Client: The target is a bacterial HTH La-type RNA-binding domain-containing protein: MILGANGMMGPWVSKLLNKDHEIIETDLVKIDSNINFYKIDISNLNEVLEISKNVDAIINLSVYRKDRDMAFNVNTLGTYNMMKAAEENKISRIINTGPHFVLAGPSFETYDFNINSNIPNQPGVNIYALTKSLGNEICKIFADNNDFIYIQTLLFYHLYSEELTLGGSDKKFDKLRDSLNPFSVTWEDAAMAIKLALEIELEKLDSRAETYFISEDLPHTKFINSKAKKKLGWIPRNKLKSLWSYDE

The starting binder is: DYIFERFVANQKAILKEVKNMNKEEAIEALEDSIEKIEEMIKFLDEDKVEELLELKKEIKEVAREIKK

Co-folded model of the target and the binder:
Amino acid sequence: MILGANGMMGPWVSKLLNKDHEIIETDLVKIDSNINFYKIDISNLNEVLEISKNVDAIINLSVYRKDRDMAFNVNTLGTYNMMKAAEENKISRIINTGPHFVLAGPSFETYDFNINSNIPNQPGVNIYALTKSLGNEICKIFADNNDFIYIQTLLFYHLYSEELTLGGSDKKFDKLRDSLNPFSVTWEDAAMAIKLALEIELEKLDSRAETYFISEDLPHTKFINSKAKKKLGWIPRNKLKSLWSYDE
Amino acid sequence: DYIFERFVANQKAILKEVKNMNKEEAIEALEDSIEKIEEMIKFLDEDKVEELLELKKEIKEVAREIKK
Repeated sequence: MILGANGMMGPWVSKLLNKDHEIIETDLVKIDSNINFYKIDISNLNEVLEISKNVDAIINLSVYRKDRDMAFNVNTLGTYNMMKAAEENKISRIINTGPHFVLAGPSFETYDFNINSNIPNQPGVNIYALTKSLGNEICKIFADNNDFIYIQTLLFYHLYSEELTLGGSDKKFDKLRDSLNPFSVTWEDAAMAIKLALEIELEKLDSRAETYFISEDLPHTKFINSKAKKKLGWIPRNKLKSLWSYDE
Repeated sequence: DYIFERFVANQKAILKEVKNMNKEEAIEALEDSIEKIEEMIKFLDEDKVEELLELKKEIKEVAREIKK
């Protein structure tokens, strides 16, 4: 089941997974053309409980970035509701998502090199970072209190499309090159990481709560993506690598 | 094409659904849709950018009418 399927990431995940998996898509707004799409408010526990009956896995793509009350309701309360439903409905596989600043504040310039995904959460007070980080902590607590629940948290931000972006004009190509940063990734590569997290045998995970940086192999040493490569077998296509212009 | 057409369909579905929302919910949904369009535009060719700019303009007009 996908939570937040109308978000930016949802179409890539659905496109990739529909071939091999039965997908239930959910969002606050229903798309008319999809018969297996349901209108669900993640901040409503009863709605999450009902829709998640007989579900083998949950992929949480839901997010709210600006309004304080909505950010807490979606990113924090909604994540609690997801985990409560997993507990009640015996759902063992949860894939949660968020930006890299769930762990490590919004600017890469303030960090030393070799940031790994096992560090304690230090999101700062930005409402998006704070509420997603609190949701991540809720996930860890539920996994600790339930021996059948496995949480894989995939961290990605500043996404690009191989399909949409690299077919652009010369001016757009130059702007794309200037906007790259150490945590950049394509939607296509991030969707592949989600697919691998969905398909990995749970007993192969080192713990019941794992966190991964999902970033391209850009020529820097800032964010360490090696855990995703080693544990998930994730192989980024690295389509952004040729655009990198930062001094190393 | 699938990704772009689905994105457009999602934003149009939000625009239709706001009449079934309360004032605060509708404004937040429309502002979220505008923000997503502005993010997507950064990555699109000029013809698709024009399509999204027209949709953004329509969404802004509806949001303004609701705020009255």

Consultant: Every structure and binding outcome here comes from computation, with nothing measured.

Client: What does D1R do to the binder?

Consultant: It is predicted to diminish binding, so the starting design remains our reference. Asp1, at the binder's tip, only grazes target Glu163, yet with arginine the complex cannot be placed reliably. So faint a contact does not explain the loss.

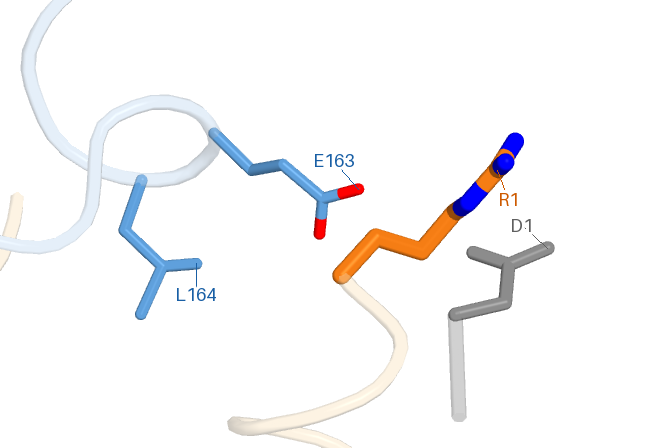
D1R beside target Glu163 and Leu164, with the old side chain gray, the new one orange and target residues blue. Throughout, dashed lines are the polar contacts of just the one model drawn; the text follows the consensus of the predictions, so the two can differ.

Client: And E39Y, in the second helix?

Consultant: Predicted affinity is higher, and this mutant becomes the reference. Glu39 has no lasting contact, whereas Tyr39 rests against target Trp187 and hydrogen-bonds to the backbone of target Leu159. A ring tipped with a hydroxyl seems well suited to doing both. Binder Phe43 also picks up target Leu164.

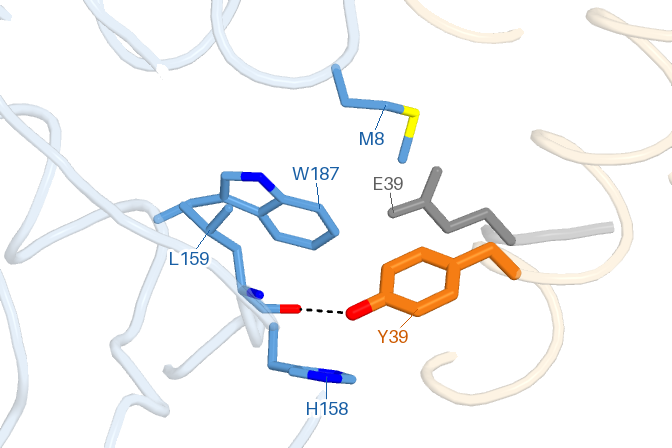
E39Y with target Met8, His158, Leu159 and Trp187.

Client: What about F43K, a turn further along?

Consultant: That mutant is far less likely to bind, by the model, so Phe43 stays. Its ring nestles among target Tyr160, Leu164, Leu176 and Trp187, and with lysine no dependable binding arrangement emerges. Burying a charge in that hydrophobic patch is probably costly.

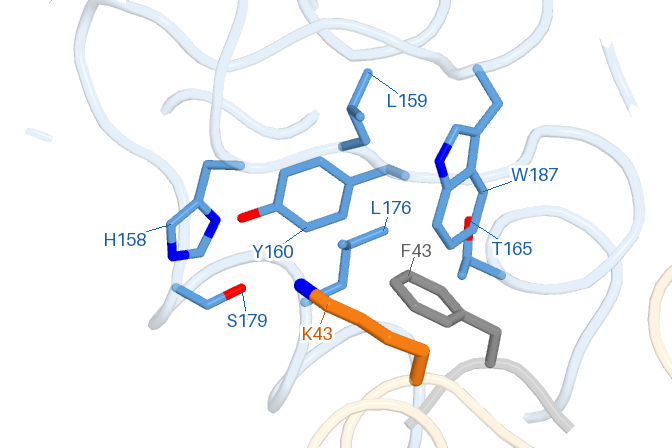
F43K with target residues including Tyr160, Leu176 and Trp187.

Client: How does I14R fare in the first helix?

Consultant: It is predicted to be tolerated, without any gain, and is not kept. Ile14 lies against target Val29, which arginine only brushes. New contacts elsewhere, from binder Glu28 to target Tyr64 and binder Met40 to target Met8, may offset that loss.

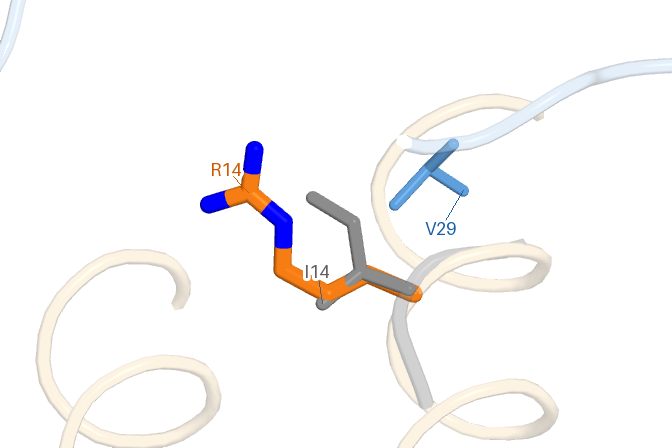
I14R next to target Val29.

Client: And L44E, in the loop after the second helix?

Consultant: Predicted affinity is about the same, and the reference stands. Glutamate gives up leucine's contact with target Leu164, and binder Phe43 loses target Trp187, while binder Tyr39 and Met40 gain target Met8. The leucine side chain appears dispensable.

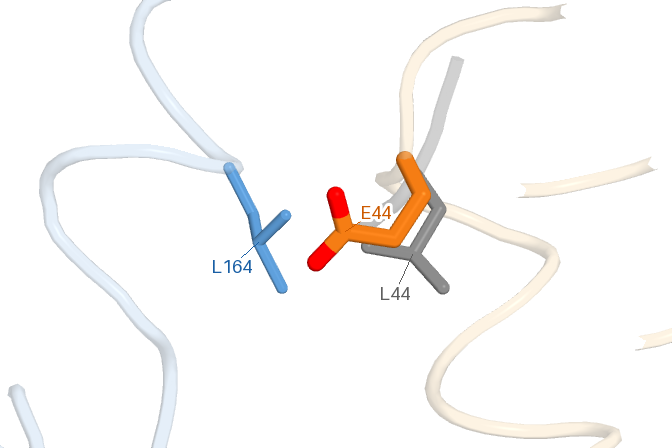
L44E next to target Leu164.

Client: What happens with Y39M?

Consultant: It is expected to reduce affinity, so Tyr39 remains. Methionine reaches target Met8 but loses both Trp187 and the hydrogen bond to Leu159. A flexible hydrophobic chain apparently cannot stand in for tyrosine's ring and hydroxyl.

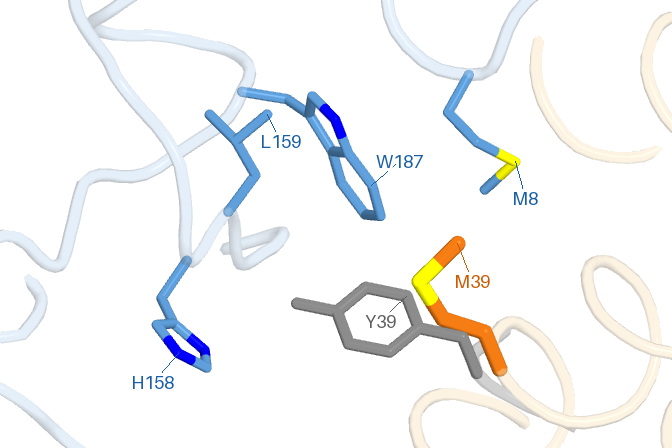
Y39M with target Met8, His158, Leu159 and Trp187.

Client: Suppose F4Y and F43Y are made together?

Consultant: The pair is predicted to be damaging, and neither is kept. Binder position 4, in the first helix, has no stable target contact either way. Tyr43 still meets target Tyr160, Leu164 and Leu176 but loses Trp187, and new contacts elsewhere with target Ile31 and Met8 do not compensate. The hydroxyl may fit the patch poorly, though the two substitutions cannot be separated.

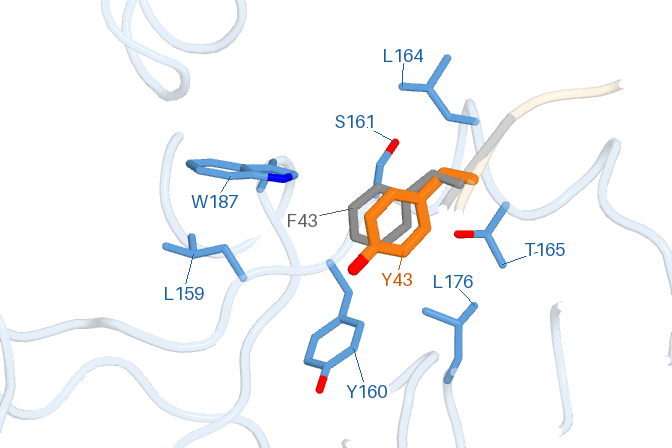
F43Y with target residues including Tyr160, Leu164, Leu176 and Trp187.

Client: How about R6I with N10M, both in the first helix?

Consultant: Predicted affinity is far lower, and both are dropped. In the reference, Arg6 forms a salt bridge with target Glu25, hydrogen-bonds to the backbone of Ala5 and lies against Pro11 and Ile31. Binder Asn10 hydrogen-bonds to the backbone of target Asn6. The mutant has no reliable placement, plausibly because hydrophobic side chains cannot replace those polar links, but either substitution could be responsible.

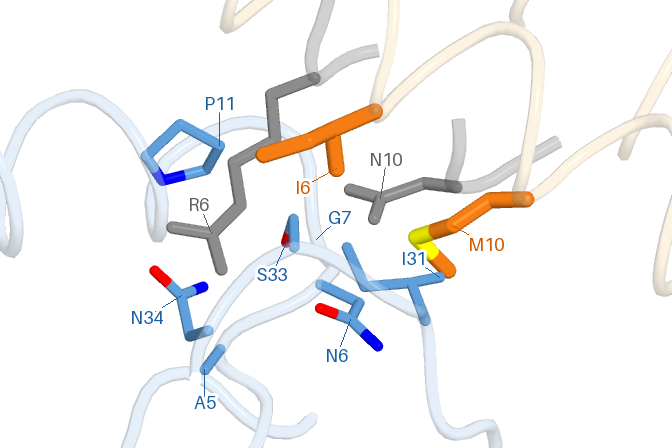
R6I and N10M with target residues including Ala5, Asn6, Pro11 and Ile31.

Client: And Y39V combined with F43V?

Consultant: By the model, this mutant is less likely to bind, so both aromatics stay. Val39 still touches target Trp187 but loses the hydrogen bond to Leu159. Val43 trades the whole hydrophobic patch for a backbone hydrogen bond to target Thr165. Valine is probably too short, and it favors helices less, though each position's share is unknown.

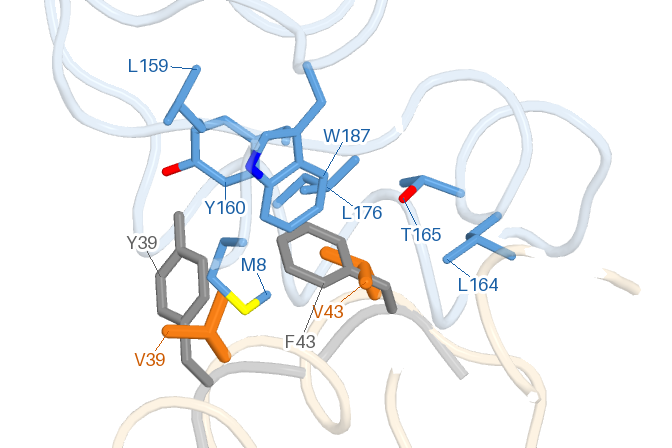
Y39V and F43V with target residues including Leu159, Tyr160, Thr165 and Trp187.

Client: What does K42L do in the second helix?

Consultant: It is predicted to boost binding, and it joins Tyr39 in the reference. Lys42 only skims target Lys172 and Leu176, whereas Leu42 settles against Lys175 and Leu176. Leucine likely helps by adding nonpolar contact and removing a positive charge near the target's lysines. Binder Glu28 also gains a hydrogen bond to target Tyr64, and binder Met40 meets target Met8.

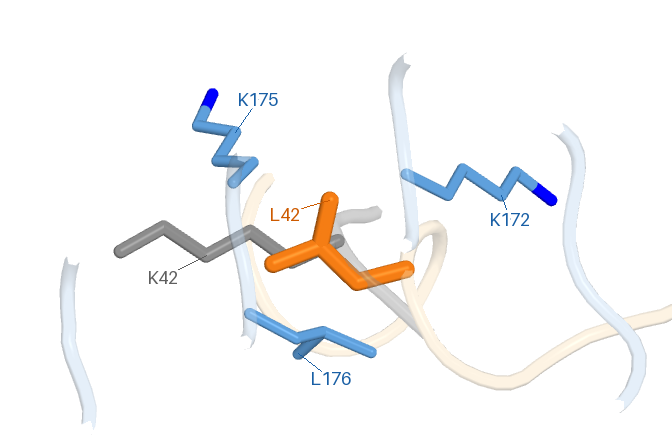
K42L with target Lys172, Lys175 and Leu176.

Client: What about I3F plus M40D, one in each helix?

Consultant: Together they are expected to reduce affinity sharply, and the reference is unchanged. Ile3 fits against target Pro11, Trp12 and Lys15, and Met40 against target Met8, but the mutant's position on the target is uncertain. A bulky ring might crowd the first site, or a carboxylate might suit the second poorly. The pair does not tell us which.

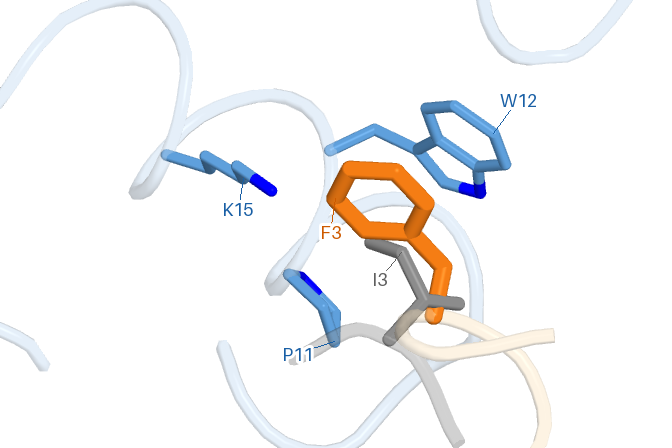
I3F with target Pro11, Trp12 and Lys15.

Client: And R6Q on its own?

Consultant: It is predicted to be severely damaging, so Arg6 stays. Glutamine can donate hydrogen bonds, but it is shorter and neutral, and no convincing complex results. This suggests that arginine's reach and its salt bridge to target Glu25 matter more than polarity alone.

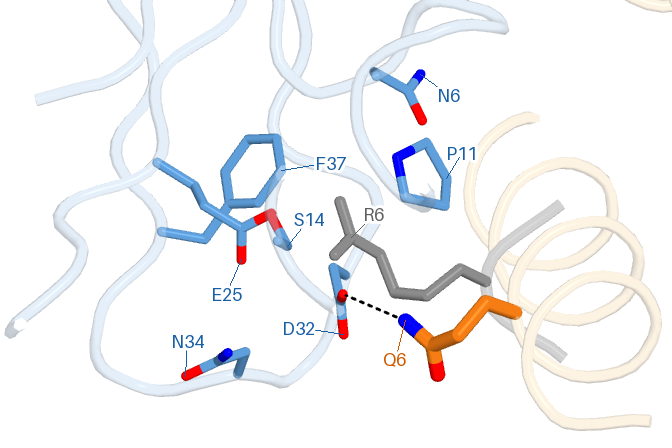
R6Q with target residues including Asn6, Pro11, Ser14 and Glu25.

Client: How does Y2Q do, at the start of that helix?

Consultant: The model makes binding much less likely, and Tyr2 is retained. Its ring lies against target Pro11 and Lys15, while the glutamine mutant finds no well-defined position. Aromatic faces pair well with proline rings and the carbon chain of lysine, and glutamine probably offers too little of that surface.

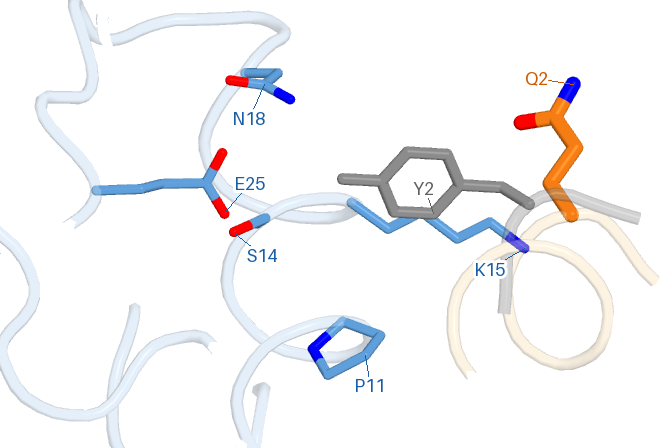
Y2Q with target residues including Pro11, Ser14 and Lys15.

Client: What of K36V, in the second helix?

Consultant: Predicted affinity is much lower, so Lys36 is kept. Both lysine and valine touch target Met8, and the visible difference is a lost hydrogen bond between binder Glu28 and target Tyr64. The contacts do not account for so large a drop.

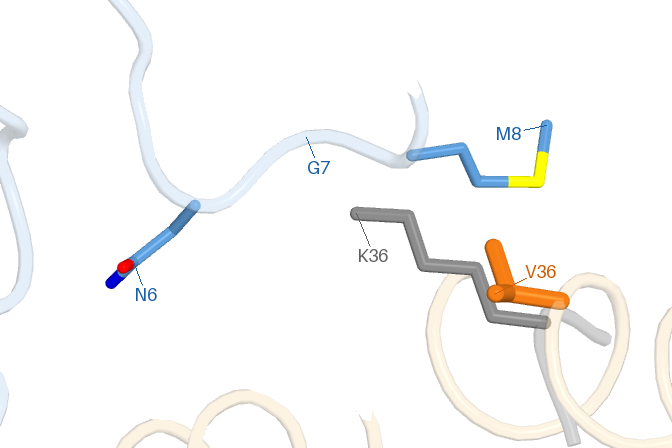
K36V with target Asn6, Gly7 and Met8.

Client: And I3W?

Consultant: It is predicted to diminish binding greatly and is set aside. Isoleucine's fit against target Pro11, Trp12 and Lys15 gives way to an uncertain complex. The site probably lacks room for a large ring, which would also agree with the mutant containing I3F.

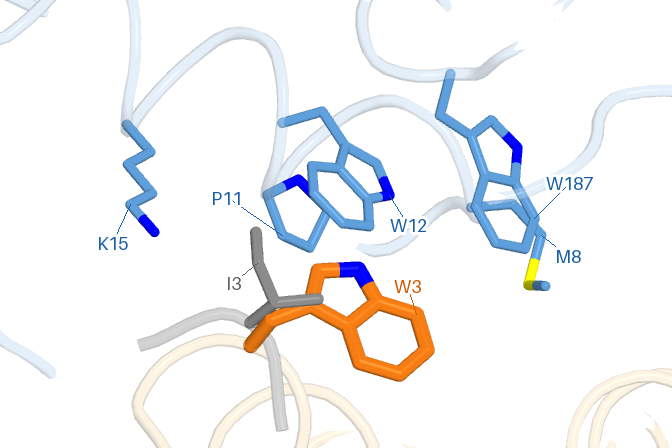
I3W with target residues including Pro11, Trp12 and Lys15.

Client: What about A9I in the first helix with E28D in the second?

Consultant: The pair is expected to enhance affinity, and both enter the reference. Ala9 hardly reaches target Ile31, whereas the larger Ile9 makes hydrophobic contact with it. Asp28 keeps the hydrogen bond to target Tyr64 but loses glutamate's packing against Tyr64 and Asp67, and sits near Asp67's like charge. Ile9 looks the likelier contributor, but no mutant isolates it.

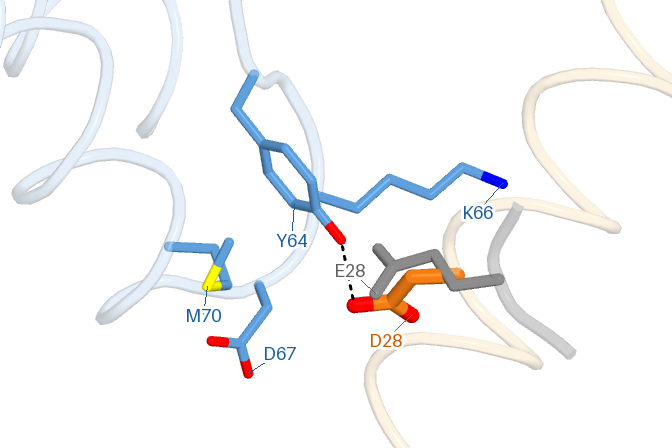
E28D with target Tyr64, Lys66, Asp67 and Met70.

Client: Which design comes out best overall?

Consultant: The one carrying A9I, E28D, E39Y and K42L. Its predicted affinity is far higher than the starting binder's, and its interface is modelled with confidence.

Its sequence is: DYIFERFVINQKAILKEVKNMNKEEAIDALEDSIEKIEYMILFLDEDKVEELLELKKEIKEVAREIKK

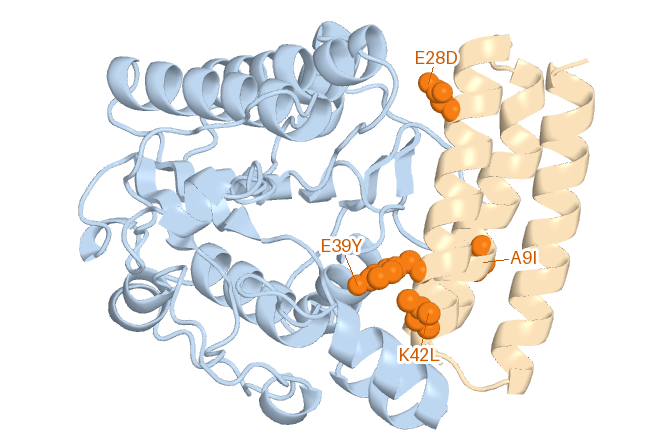
The whole final complex, with the target pale blue, the binder pale orange and side chains that differ from the start as orange spheres.

Client: So what does this target want from a binder?

Consultant: On the first helix, the predictions favor an aromatic Tyr2 and a compact, hydrophobic Ile3 around target Pro11, with Arg6 reaching target Glu25. The best design also has Asn10 bonding to the backbone of target Asn6 and Ile9 against target Ile31, though neither is tested alone.

On the second helix, they favor Tyr39 for target Trp187 and the Leu159 backbone, a nonpolar Leu42 against target Lys175 and Leu176, and Phe43 in the neighboring hydrophobic patch. Lys36 is strongly preferred over valine, for unclear reasons, while binder positions 14 and 44 each tolerate a charged replacement.

The predictions argue against a large ring at binder position 3, a positive charge at 43, removing the charge at 6, or giving up the aromatics at 2, 39 and 43.